# Design review: a minibinder against a Burkholderiales DUF1289 protein

The starting design was a 74-residue minibinder, modelled with its third strand lying along a loop of the target, a DUF1289 domain-containing protein from Burkholderiales.

Target sequence: MSRTVTLQAARARQPGVVAPSPCISVCRLDDGNSHCVGCHRTLTEISAWSRLDDEAKLAVWRDIEARQGIAP

Starting design: SIIIIKIGGGIIVIAKRKDVEEAARILKEAFGAEDAAIVPLKDPNKGLIIVSYKDKNGNPKVEIIPVIIDDSDN

The two are predicted to dock like this:
Amino acid sequence: MSRTVTLQAARARQPGVVAPSPCISVCRLDDGNSHCVGCHRTLTEISAWSRLDDEAKLAVWRDIEARQGIAP
Amino acid sequence: SIIIIKIGGGIIVIAKRKDVEEAARILKEAFGAEDAAIVPLKDPNKGLIIVSYKDKNGNPKVEIIPVIIDDSDN
């Protein structure tokens, strides 16, 4: 039973925000690869988040969902 | 305990391993950041805290904060 991270759930937590951050607290990256254990973003995606406009943030969300096996 | 030290233009954290997540939350809140991450290094007694935020002018910034983990117990 995995905890899925979806754009739909994130929008429910922050109504009115088109592309909310997937991170509820603080991301912890995995020793063996560079993905956050909780939100599935890479370090690059996390560090770039504040630079991204909504379109780019939504592109990151699509990658997050794909990494979990969630179909578009 | 958590010790946050300003050195010239940078910040360093000294903390017990159990306190590193709290240190990251403190820094995330202090910077008003959208995101913060804890990044392990090869040295198990060192890490990084990355804070992604927009400054007062709306310019995106990333702060990279070294962490020294001090678990000495006596």

Binder A36 and I38 made backbone hydrogen bonds with target C27 and L29, while the binder's first helix covered target V26. Binder E34 and D35 formed salt bridges with target K57 and R41, respectively. Strands 4 and 5 rested against the helical stretch of the target from L43 to R51.

All structures and outcomes here were computed, and none was measured. Each round edited the current lead, the best design up to that point, and was compared with it.

## 1. E21D

With E21D, in the binder's first helix, predicted affinity stayed about the same. The glutamate had only grazed target S25 and V26, whereas the shorter aspartate formed a salt bridge with target R28. Exposed charge pairs compete with water, which may explain the lack of benefit. The edit was not kept.

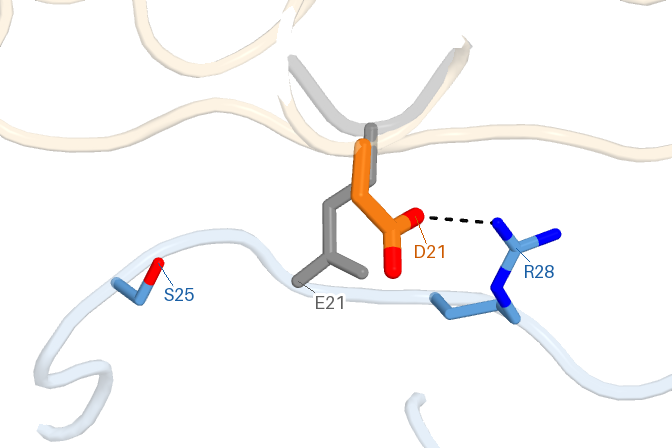
E21D near target S25 and R28, with the old side chain gray, the new one orange and target residues blue. In every panel, a dashed line is a polar contact in that particular model; the text counts only contacts that most of the models share.

## 2. S52N

S52N, on strand 4, also left predicted binding essentially unchanged. The serine had hydrogen-bonded to target S50 and to the backbone of S47 and S50. Asparagine kept a bond to S50 and reached the backbone of target I46, while binder V62 lost its packing on S47. This looked like an even trade of polar contacts, and the starting design remained the lead.

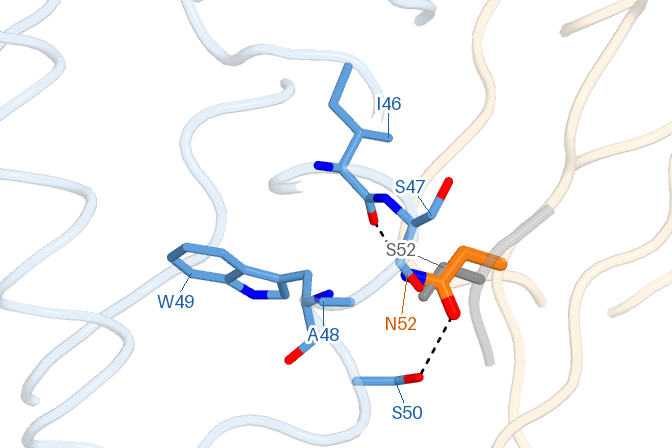
S52N beside target I46 through S50.

## 3. E21D and I50V

Pairing E21D with I50V made no appreciable difference to predicted affinity. The aspartate again bridged to target R28. On strand 4, valine packed against target L43 as isoleucine had, suggesting that the extra carbon was dispensable. Neither edit was retained from this round.

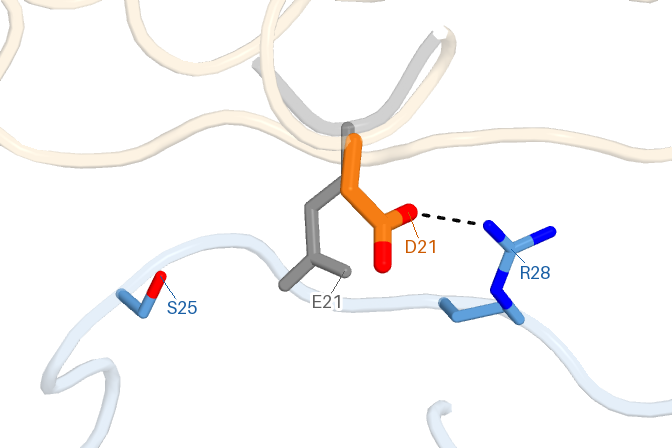
E21D with target S25 and R28.

## 4. D35E and Y53F

The design carrying D35E and Y53F was predicted to bind better and became the current lead. On strand 3, glutamate preserved the aspartate's hydrogen bond to target S21, salt bridge with R41 and packing on W49. On strand 4, phenylalanine only brushed target S50, to which the tyrosine's backbone had hydrogen-bonded. Binder E34 lost target W49 and K57, and binder V62 lost S47.

These contacts did not explain the gain. The longer acid may have reached its partners more comfortably, but neither edit was tested alone.

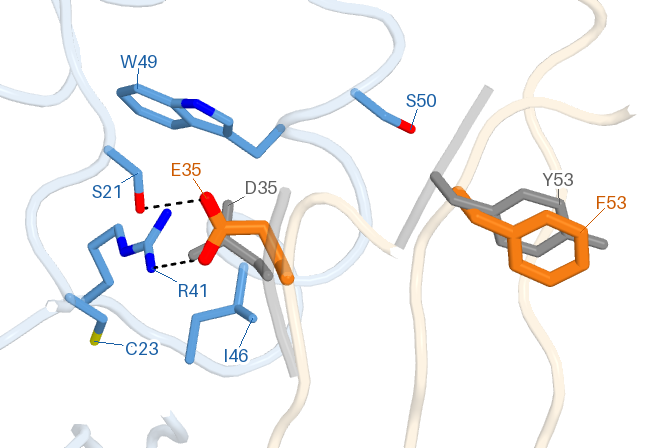
D35E and Y53F with target S21, R41, W49 and S50.

## 5. S52D

Predicted affinity rose with S52D, which joined the lead. Aspartate gave up the serine's hydrogen bond to the backbone of target S47, but packed on both S47 and S50 and hydrogen-bonded to S50, including its backbone. Elsewhere, binder E21 gained a salt bridge with target R28, and binder P60 settled against S50.

A carboxylate is a strong hydrogen-bond acceptor, well suited to a serine-rich surface. Since the similarly sized asparagine had brought no gain, albeit in an earlier background, the charge probably mattered.

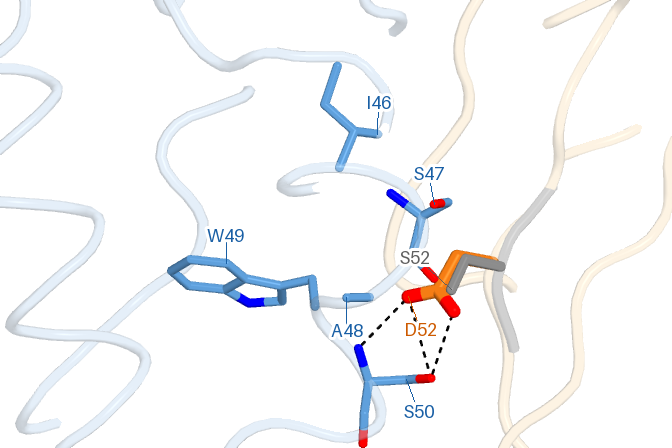
S52D against target I46 through S50.

## 6. D52I and P60H

D52I together with P60H was predicted to bind far worse. Isoleucine still packed on target S47, but its hydrocarbon side chain could not replace the aspartate's hydrogen bonds to S50. On strand 5, the proline had packed on target S50 and R51; histidine hydrogen-bonded to both and to the S47 backbone. Binder A37 also lost contact with target I46, and the bridge from binder E21 to target R28 disappeared.

Losing the aspartate was a plausible cause, although the bulkier histidine could have contributed. Both edits were discarded.

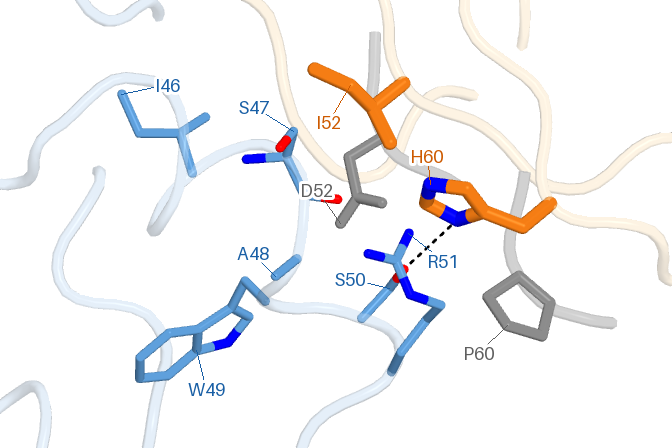
D52I and P60H facing target I46 through R51.

## 7. E21V and E35K

Predicted affinity fell sharply with E21V and E35K, and the complex could not be modelled with confidence. In the lead, binder E21 had paired with target R28, and binder E35 with target R41 while also touching S21, I46 and W49. Valine removed one acid, and lysine put a positive charge where the other had met an arginine. Repulsion from R41 was a likely problem, though the edits were not separated. The lead stood.

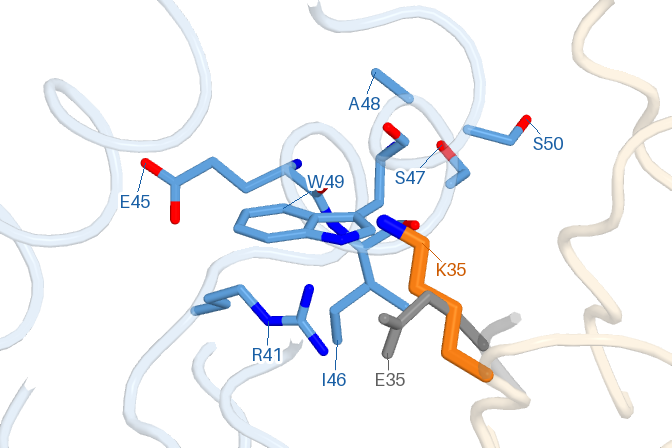
E35K laid onto the lead's pose, near target R41, I46 and W49.

## 8. I50V and P60A

I50V with P60A was predicted to bind better, and both were carried forward. Valine maintained the packing on target L43. Alanine kept the proline's contact with target R51 but no longer touched S50.

Because I50V had looked neutral in round 3, P60A was the likelier contributor, though it was never isolated. Proline lacks a backbone NH and fits poorly in many strands, so the benefit may have come from the binder's own fold.

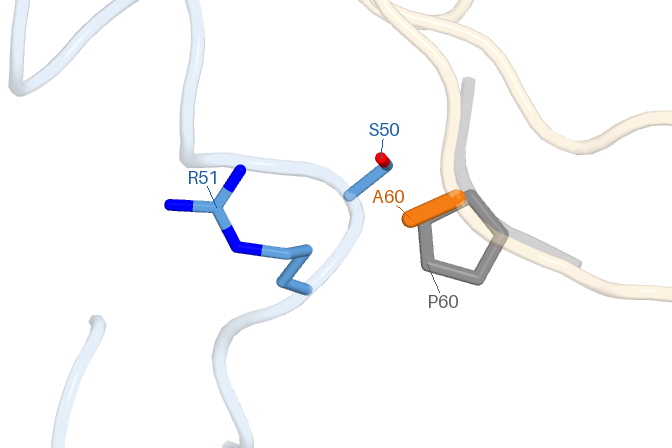
P60A next to target S50 and R51.

## 9. P40V

P40V, on strand 3, caused a large fall in predicted affinity and was dropped. The proline had packed on target L29 and D31. Valine made backbone hydrogen bonds with those residues instead, while binder I38 lost its packing on target R28 and binder A37 gained contact with C27.

The ring may have supplied a shape and rigidity that the new bonds could not replace. Removing a proline evidently had different consequences at different sites.

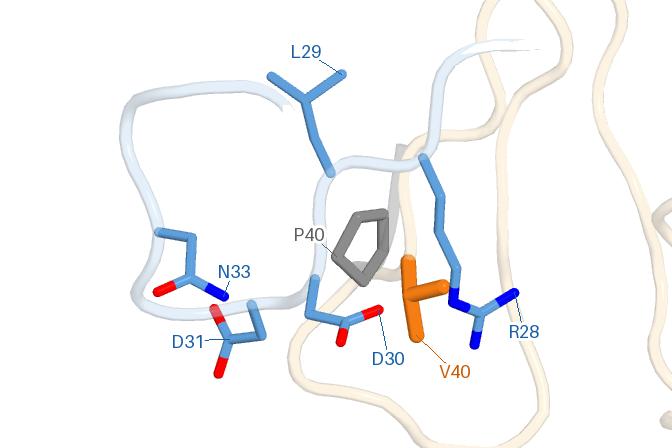
P40V along target R28, L29, D30, D31 and N33.

## 10. A37E and F53W

The variant with A37E and F53W was predicted to bind far worse, with no reliable bound arrangement, and was set aside. Binder A37 had packed on target I46 from between the residues that paired with the target's backbone. Glutamate would bring bulk and charge into that tight, nonpolar spot. Tryptophan enlarged a residue that had only skimmed target S50, and its share of the loss was unknown.

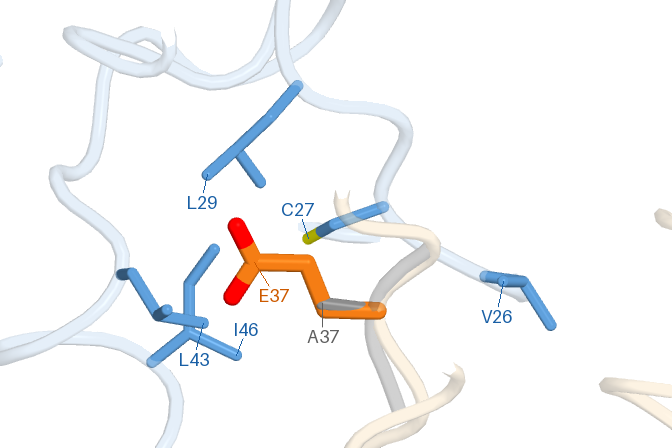
A37E laid onto the lead's pose, among target V26, C27, L29, L43 and I46.

## 11. F53N

F53N was predicted to bind worse, so phenylalanine stayed. Both residues made only glancing contact with target S50, and binder D52 even gained a hydrogen bond to the backbone of target W49. The interface offered no clear explanation; the aromatic ring may have supported the binder's own structure.

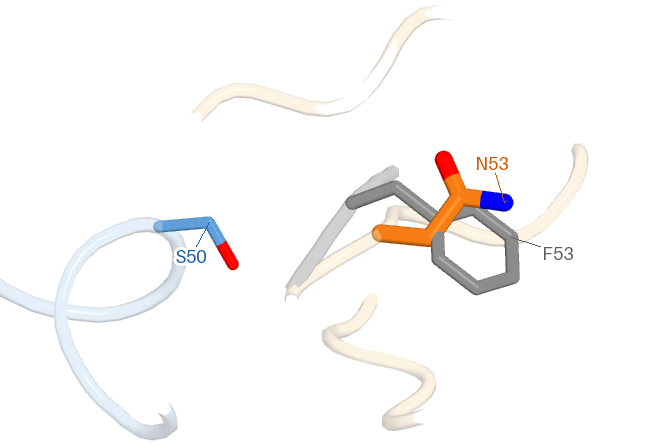
F53N beside target S50.

## 12. V62N

Predicted affinity rose with V62N, and this variant became the current lead. On strand 5, valine had simply packed against target S47. Asparagine retained that packing and added a hydrogen bond to the S47 backbone. The amide probably helped by satisfying a polar group that valine could only cover.

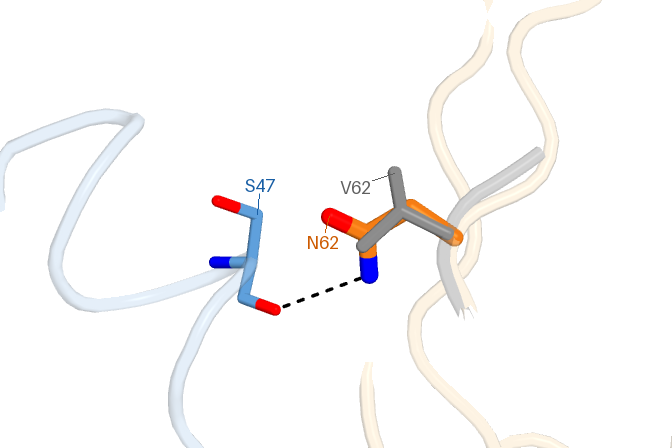
V62N against target S47.

## 13. F53V

With F53V, predicted affinity fell steeply, and the edit was not adopted. Valine scarcely touched target S50, just like phenylalanine, and binder D52 again picked up the backbone of target W49. The contacts did not account for the loss. With both a polar and a nonpolar smaller residue faring badly, the ring's size or shape seemed to matter more than hydrophobicity alone.

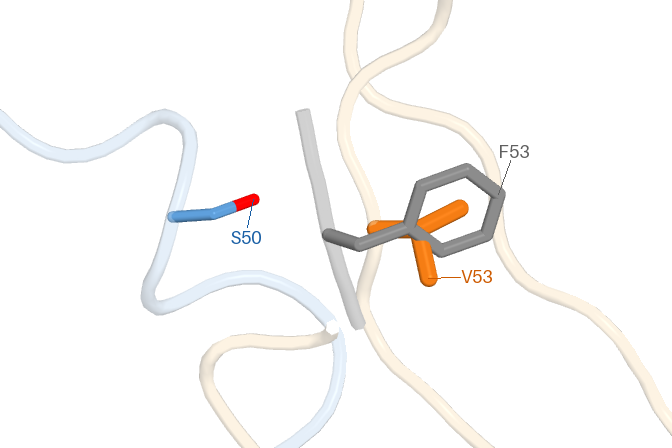
F53V beside target S50.

## 14. E21A and A37Q

E21A with A37Q was predicted to bind far worse and gave no dependable model of the complex. Binder E21 had been only loosely in touch with target R28, whereas binder A37 had packed on target I46. Glutamine is uncharged, so this result and round 10 together suggested that a long polar side chain did not fit at position 37, whatever its charge. Both tests included another edit, leaving this an inference. The lead was unchanged.

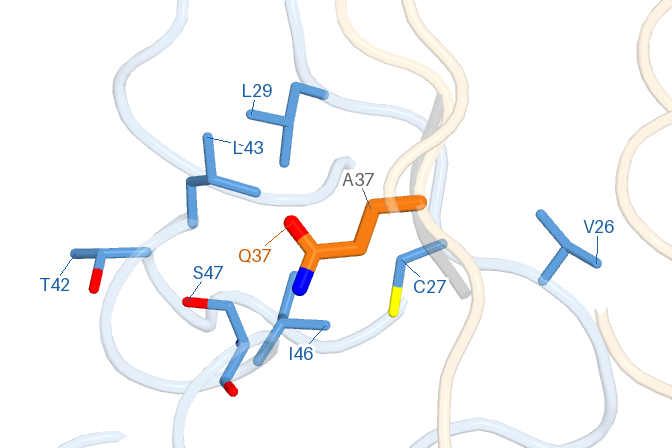
A37Q laid onto the lead's pose, among target C27, L29, L43 and I46.

## 15. E34Q and E35D

Combining E34Q with E35D lowered predicted affinity greatly, and neither was kept. Binder residue 34 lost its charge and shifted its packing from target S50 to W49. Aspartate at 35 still engaged target S21, R41 and W49, but lacked the glutamate's packing on I46. A preference for the longer acid would agree with round 4, although removing a negative charge near target K57 might also have hurt.

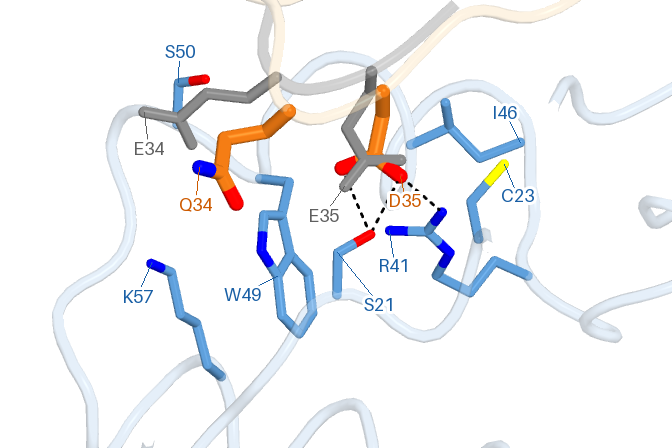
E34Q and E35D with target S21, R41, I46, W49, S50 and K57.

## 16. D52R

D52R was predicted to bind much worse, leaving the binder's placement uncertain. The aspartate had fitted closely against target S47 and S50, hydrogen-bonding to the latter. Arginine is far longer, donates rather than accepts hydrogen bonds through its side chain, and would carry a positive charge close to target R51. Any of these could explain the loss, and aspartate was retained.

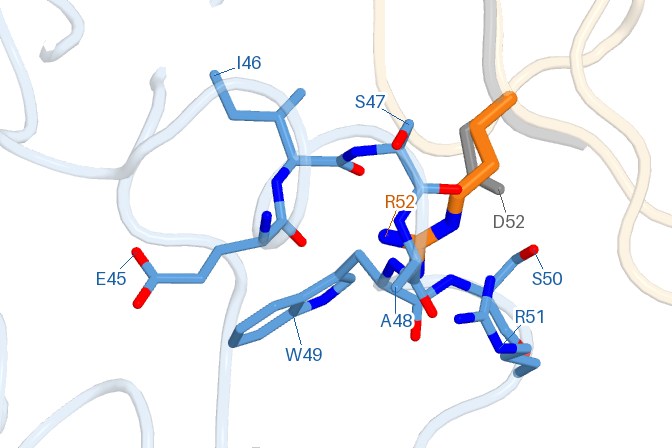
D52R laid onto the lead's pose, near target S47, S50 and R51.

## 17. S72P

Predicted binding was about the same with S72P. The position lay in a loop near the binder's C terminus, where neither serine nor proline made lasting contact with the target. The edit was not carried forward.

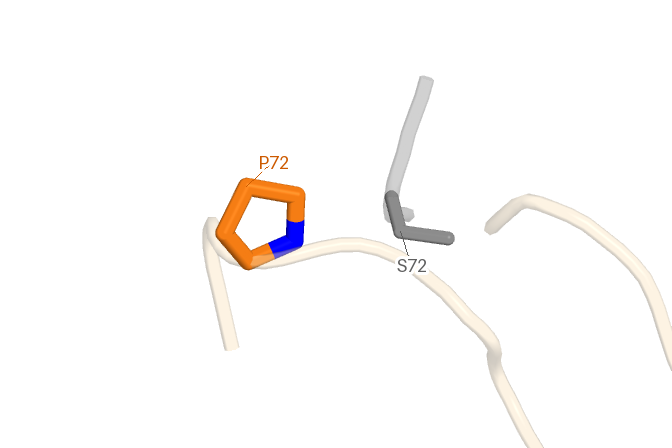
S72P with the old binder laid onto the new pose and no target residue close enough to draw.

## 18. I5L

I5L, on strand 1, likewise left predicted affinity level. Neither side chain engaged the target consistently, and the fold apparently tolerated this conservative hydrophobic swap. Isoleucine stayed.

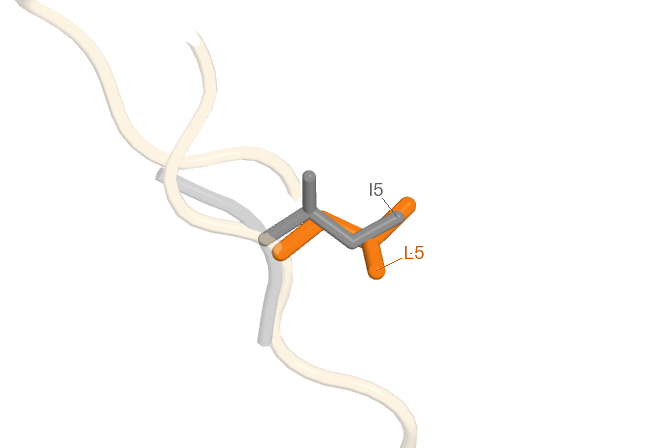
I5L, with no target residue close enough to draw.

## 19. E21D and G47D

E21D with G47D was predicted to bind about as well as the lead and was not adopted. D21 again turned a marginal contact with target R28 into a salt bridge. On strand 4, D47 just reached R28, where glycine had made no stable contact. However, binder R17 came near that same positive charge, and binder R25 lost its packing on target V26, possibly cancelling any benefit.

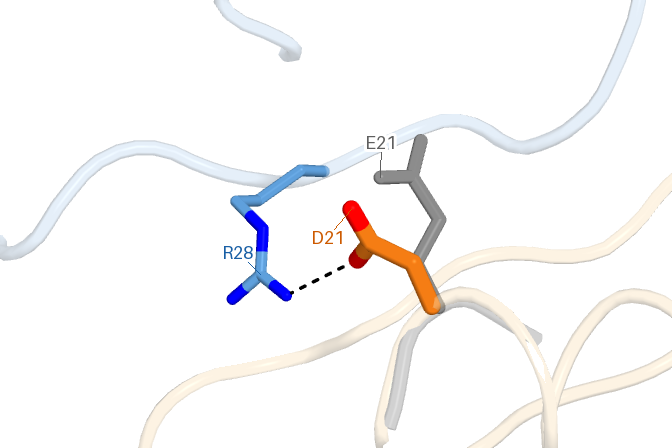
E21D with target R28.

## The best design and what the target wants

The lead from round 12 was the best overall. It carried D35E, I50V, S52D, Y53F, P60A and V62N, and was predicted to bind far better than the start, with a confidently modelled interface.

Final design: SIIIIKIGGGIIVIAKRKDVEEAARILKEAFGAEEAAIVPLKDPNKGLIVVDFKDKNGNAKNEIIPVIIDDSDN

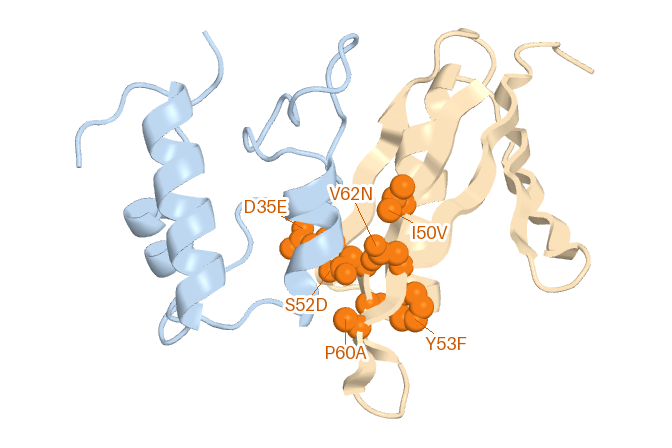
The whole final complex, with the target pale blue, the binder pale orange and side chains that differ from the start as orange spheres.

The predictions favored a strand paired with the target's loop, with binder A36 and I38 bonded to the backbone of target C27 and L29. Around it, they favored nonpolar packing: binder A24 on target V26, a small A37 on I46, V39 and V50 on L43, and the P40 ring on L29.

The polar sites favored glutamate at binder 35 for target R41, aspartate at 52 for target S47 and S50, and asparagine at 62 for the S47 backbone. The best design also kept an acid at 34 and alanine at 60, though the evidence for these, as for positions 35 and 37, came from paired edits. Phenylalanine at 53 was worth preserving despite its slight contact.

The predictions argued against positive charge at binder 35 or 52, long polar side chains at 37, smaller nonaromatic residues at 53 and valine in place of P40. Adding acidic contacts to target R28 brought no predicted gain.